A tyrosine on a helix of Mediator of RNA polymerase II transcription subunit 20 marked the site for this nanobody, offering both an aromatic ring and a hydrogen-bonding partner. Near it lay leucines, phenylalanines and a lysine, bordered by strands and a largely polar loop.

Target sequence: MLTRKLELLGAEKQGTFCVDCETYHTAASTMSNQGQTGKLMYVMHNSEYPLSCFALFENGPCLIADTYFDTLMVKLKGFFQNAKANKIESRGTRYQYCDFLVKVGTVTMGPSARGISVEVRNPL

Starting nanobody, numbered sequentially rather than by an antibody scheme: QLQLVESGGGLVQAGGSMRLSCAASGSISNFAYGWHRQAPGKQRELVAAILGELPLYDDSVKGRFTISRDNTKNTVYLQMNSLKVEDTAVYYCARFGEYPDEDDYWGQGTQVTVSS

All structures and outcomes described here were computed, and none was tested at the bench.

The starting design served as the first reference. Round one put alanine in place of Gly97, a CDR3 residue that grazed the target's Tyr68, Thr71 and Lys75. The variant was predicted to bind far more weakly and could not be placed reliably on the target. The loop may have needed glycine's backbone freedom, or lacked room for a methyl group.

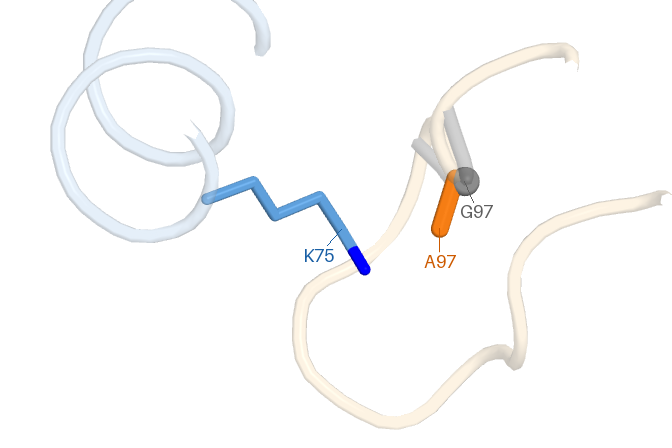
Alanine (orange) in place of Gly97 (gray), laid onto the earlier design's pose, with target Lys75 in blue. These views use one predicted model apiece and draw its polar contacts as dashes; only those that persist from model to model count as bonds in the text.

Round two tried tyrosine in place of Phe31, whose ring in CDR1 rested against target Tyr68. Predicted binding was unchanged. The new ring only brushed Tyr68, and the binder's Lys62 lost contact with target Ala28, but keeping an aromatic side chain apparently sufficed.

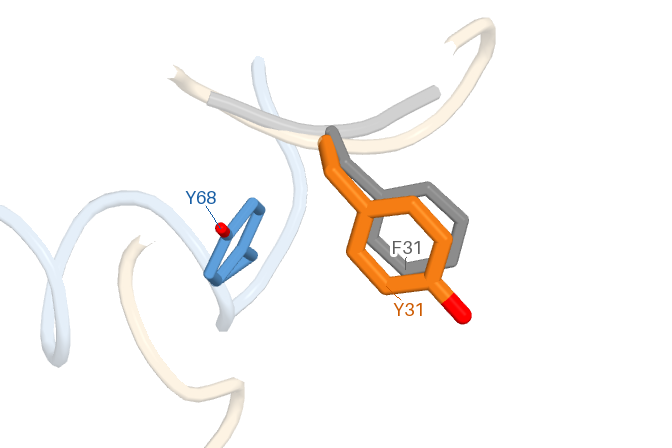
Tyrosine in place of Phe31, beside target Tyr68.

Round three combined threonine in place of Asn30, which skimmed target Tyr68, with leucine in place of Tyr99, which skimmed target Thr71 and Lys75. The pair ranked far worse and yielded no dependable complex. Such light contacts did not explain the loss, and neither mutation could be blamed alone.

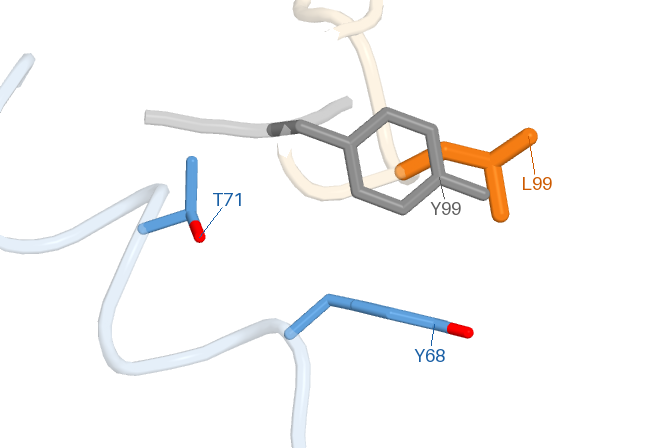
Leucine in place of Tyr99, with target Tyr68 and Thr71.

In round four, serine stood in place of Leu56, a CDR2 residue lying against target Phe79 and Phe80. The mutation was predicted to be deleterious, and the binding mode became uncertain. A small polar group was probably poor cover for two phenyl rings.

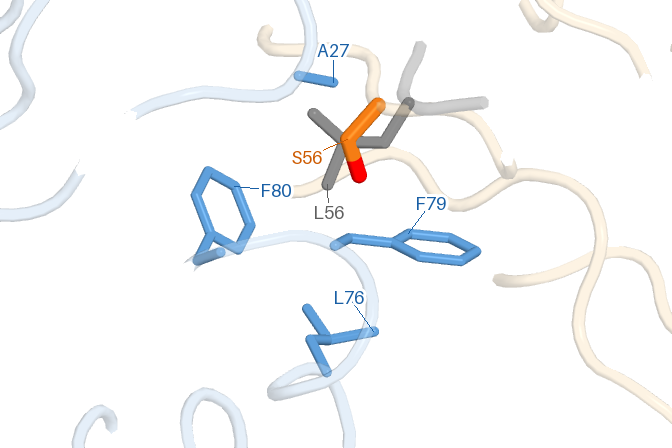
Serine in place of Leu56, with target Ala27, Leu76, Phe79 and Phe80.

Round five set phenylalanine in place of Leu56, facing the same two rings. It was predicted to be neutral, so leucine stayed. Phenylalanine kept both contacts and reached target Phe57, while the binder's Ala49 settled against target Leu76 and Phe79. Hydrophobic character seemed to matter more here than extra surface.

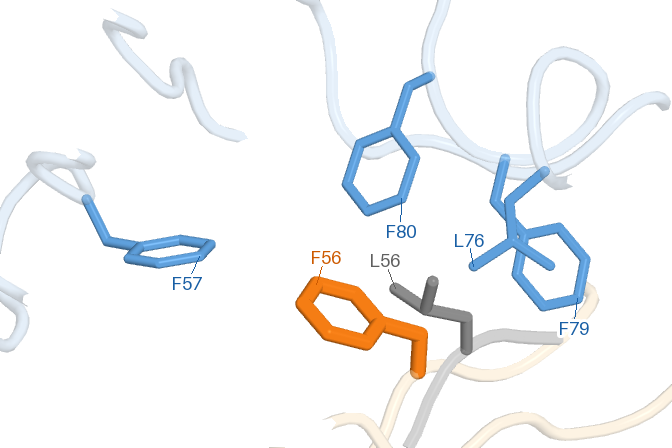
Phenylalanine in place of Leu56, among target Phe57, Leu76, Phe79 and Phe80.

Round six paired phenylalanine in place of Tyr57, at the fringe of target Ala27 and Phe79, with aspartate in place of Pro100, which leaned on target Thr71. The variant underperformed in silico, with no trustworthy placement. Losing proline's rigidity or tyrosine's hydroxyl could have been responsible.

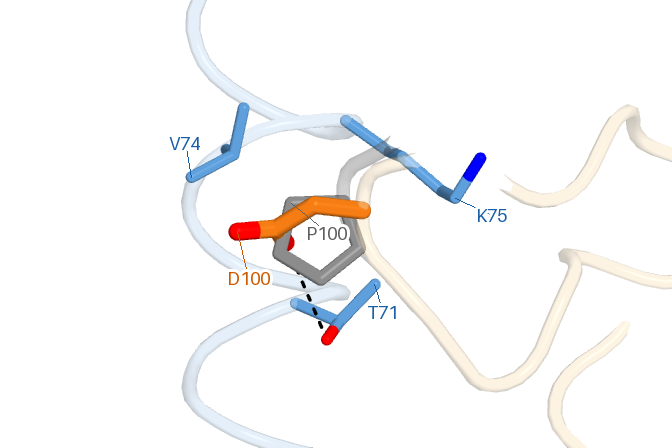
Aspartate in place of Pro100, with target Thr71, Val74 and Lys75.

Round seven introduced histidine in place of Tyr99, which made only glancing contact with target Thr71 and Lys75. It ranked about level with the reference. Histidine stayed equally peripheral, although the binder's Glu98 now met target Tyr68, so the larger ring appeared dispensable.

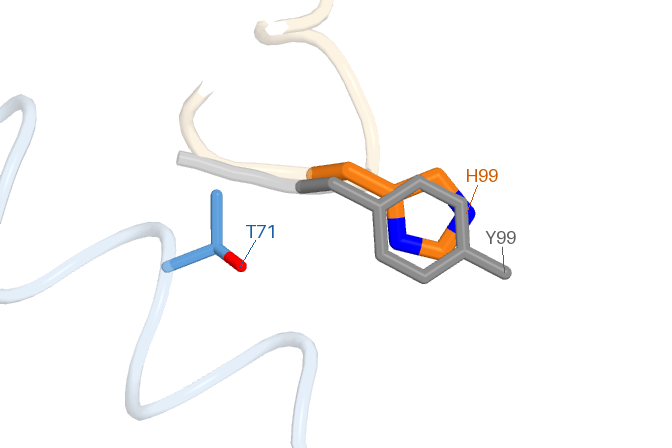
Histidine in place of Tyr99, near target Thr71.

Round eight put aspartate in place of Tyr99, at that same margin. Predicted binding was unchanged, as were the faint contacts. Tolerance of both histidine and aspartate suggested an exposed position, leaving either the mutation of Asn30 or a specific intolerance of leucine as a plausible cause in round three.

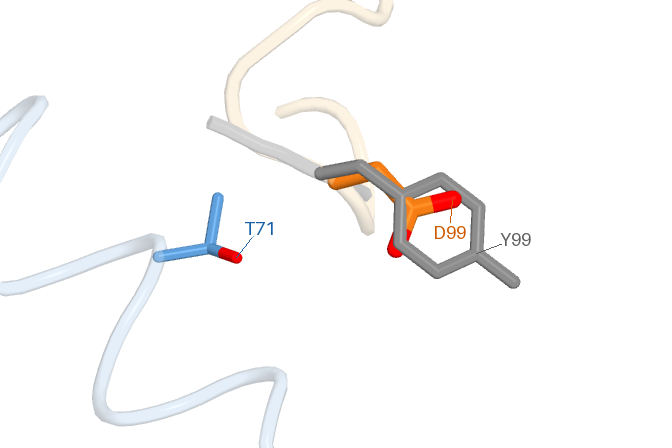
Aspartate in place of Tyr99, near target Thr71.

Round nine tested tyrosine in place of Glu102, whose backbone was hydrogen-bonded to target Lys75. The mutation was predicted to be neutral. The bond persisted, presumably because a main-chain interaction asked little of the side chain.

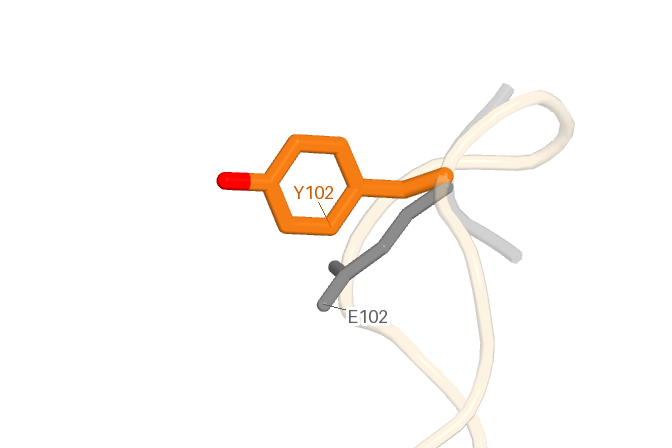
Tyrosine in place of Glu102, with no target residue near enough to be drawn.

Round ten brought leucine in place of Glu98, whose backbone was hydrogen-bonded to target Thr71. Predicted binding was sharply reduced, and no convincing pose emerged. The backbone bond alone did not account for this; the position may have preferred a long, polar-tipped side chain to a branched hydrophobic one.

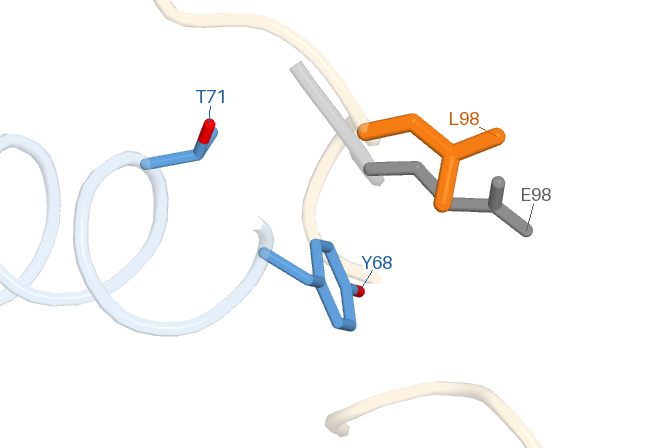
Leucine in place of Glu98, with target Tyr68 and Thr71.

In round eleven, glycine stood in place of Ala49, which lay just within reach of target Leu76 and Phe79. The variant ranked worse, and its position on the target was unresolved. The methyl group may have filled a small space or steadied the start of CDR2.

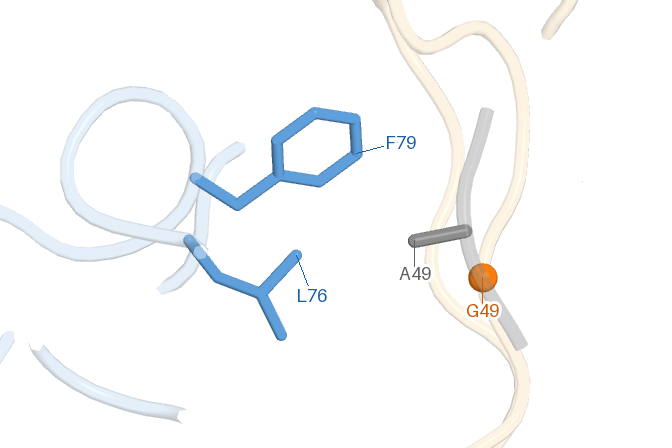
Glycine in place of Ala49, with target Leu76 and Phe79.

Round twelve tried valine in place of Phe31, the binder's ring against target Tyr68. The variant was predicted to bind far more weakly and had no reliable pose. A short, branched side chain probably could not replace a broad aromatic face.

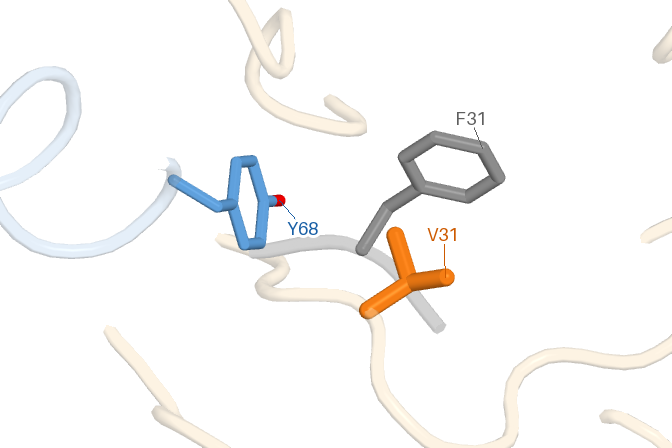
Valine in place of Phe31, beside target Tyr68.

Round thirteen put asparagine in place of Pro100, the CDR3 residue resting on target Thr71. It underperformed badly in silico, leaving the new contacts uncertain. This single mutation suggested that proline's ring helped shape the loop, a reading consistent with round six.

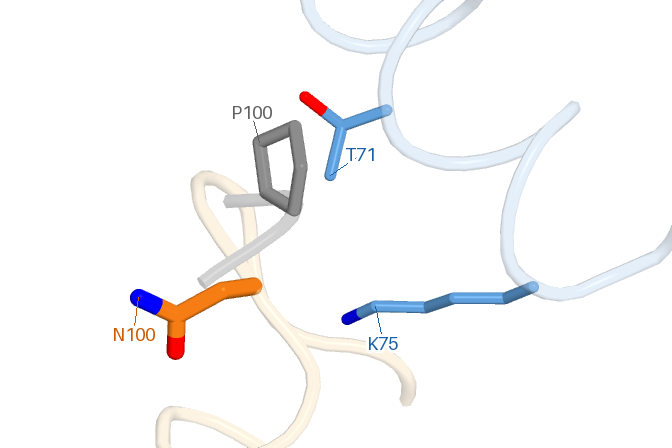
Asparagine in place of Pro100, with target Thr71 and Lys75.

Round fourteen set methionine in place of Phe31, again opposite target Tyr68. The mutation was predicted to be strongly deleterious, and no credible complex was modelled. With tyrosine tolerated but neither valine nor methionine, the position seemed to need aromatic shape beyond mere hydrophobicity.

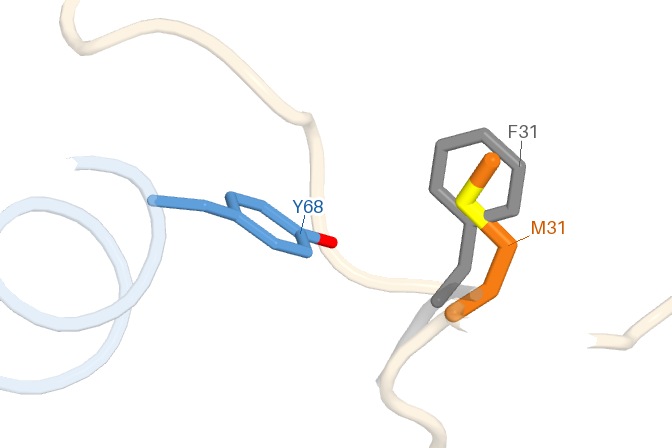
Methionine in place of Phe31, beside target Tyr68.

Round fifteen, still built on the starting design, introduced phenylalanine in place of Pro55, a CDR2 residue with no consistent target contact. Predicted binding was improved, and the variant became the reference. Phe55 formed a backbone-to-backbone hydrogen bond with target Met31 and lay along Met31, Ser32 and Asn33. The binder's Leu54, Leu56 and Tyr57 gained contacts with target Leu63, Thr30 and Met31, respectively, while its Asp58 and Lys62 parted from target Phe79 and Ala28. Proline restricts the backbone and lacks an amide hydrogen, so its removal plausibly let CDR2 pair with the target loop.

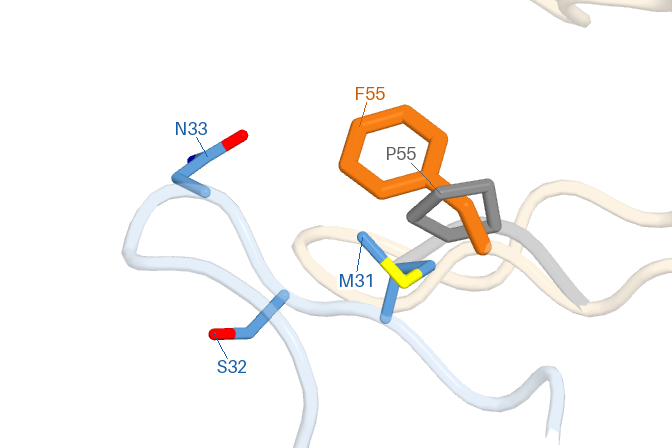
Phenylalanine in place of Pro55, with target Met31, Ser32 and Asn33.

Round sixteen combined isoleucine in place of Glu53, which brushed target Met31, Ser32 and Asn33, with lysine in place of Glu98, the backbone partner of target Thr71. The pair outperformed the reference in silico, and both were carried forward. Ile53 met target Leu63. Lys98 kept the bond to Thr71 and lay against target Tyr68, which lost its contact with the binder's Phe31. New nonpolar contacts or the removal of two negative charges may have helped, but the credit could not be divided.

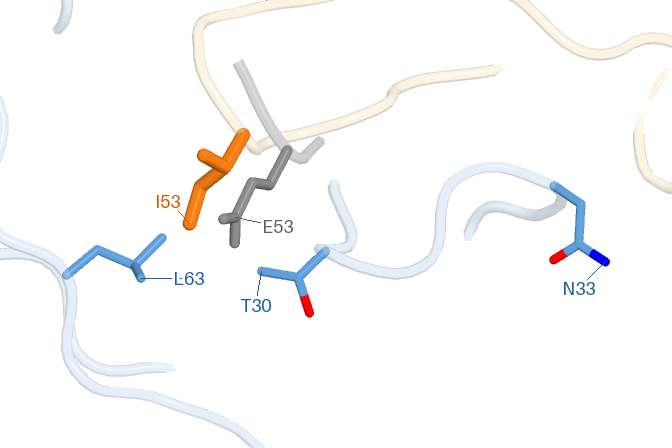
Isoleucine in place of Glu53, with target Thr30, Asn33 and Leu63.

Round seventeen tested threonine in place of Phe55, which in this reference touched target Thr30, Met31 and Ser32 and shared a main-chain hydrogen bond with Ser29. The mutation was predicted to be neutral, and phenylalanine was retained. Threonine kept the bond without the ring's contacts, while the binder's Ile53 and Leu56 reached target Thr30 and Ala28, respectively. The gain in round fifteen therefore probably owed more to losing proline than to adding a ring.

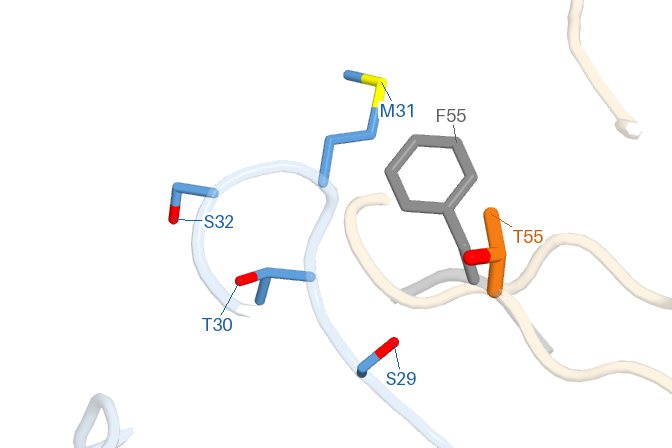
Threonine in place of Phe55, with target Ser29, Thr30, Met31 and Ser32.

Round eighteen put tyrosine in place of Gly52, a CDR2 residue that made no lasting contact with the target. The variant was predicted to bind more tightly and became the reference. Tyr52 nestled against target Leu63, Ala65 and Phe69, with hydrogen bonds to Asp66 and the backbone of Phe69. The binder's Leu51 also gained contact with Phe69, while its Leu54 left Leu63. Tyrosine apparently suited this recess because its ring covered the nonpolar walls and its hydroxyl found polar partners.

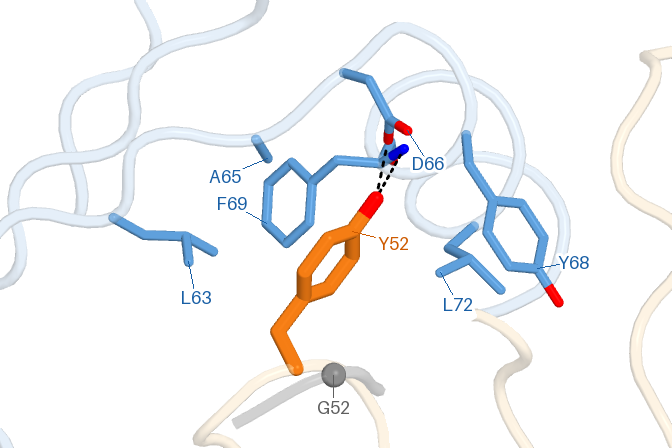
Tyrosine in place of Gly52, with target Leu63, Ala65, Asp66, Tyr68, Phe69 and Leu72.

This variant, carrying Tyr52, Ile53, Phe55 and Lys98, was the best of the series. It ranked far better than the start, although its interface was predicted with only moderate confidence.

Final sequence: QLQLVESGGGLVQAGGSMRLSCAASGSISNFAYGWHRQAPGKQRELVAAILYILFLYDDSVKGRFTISRDNTKNTVYLQMNSLKVEDTAVYYCARFGKYPDEDDYWGQGTQVTVSS

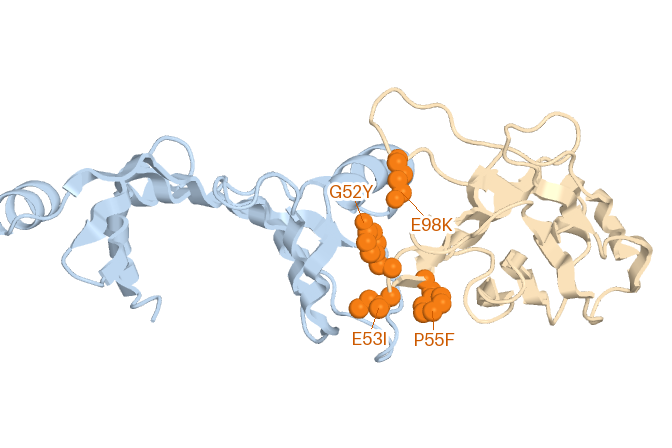
The whole final complex, with the target pale blue, the binder pale orange and the side chains that differ from the start as orange spheres.

Taken together, the predictions favored a hydrophobic core in which the binder's Ala32, Leu46, Leu51, Leu54, Leu56 and Phe96 covered the target's leucines and aromatic rings. In CDR2 they favored tyrosine at 52, leucine or phenylalanine at 56, and a residue at 55, phenylalanine or threonine, whose backbone could pair with the target loop. Isoleucine at 53 and lysine at 98 were supported only as a pair. Backbone hydrogen bonds from binder positions 32, 96, 98 and 102 held target Tyr68, Thr71 and Lys75, and the binder's acidic Asp104 added a salt bridge to that lysine.

On the starting design, the predictions also favored keeping an aromatic ring at 31, alanine at 49, glycine at 97 and proline at 100, whereas 99 accepted polar replacements and 102 accepted tyrosine. The choices they disfavored were proline at 55, serine at 56, leucine at 98, and even small changes to residues that touched the target lightly but appeared to set the shape of a loop.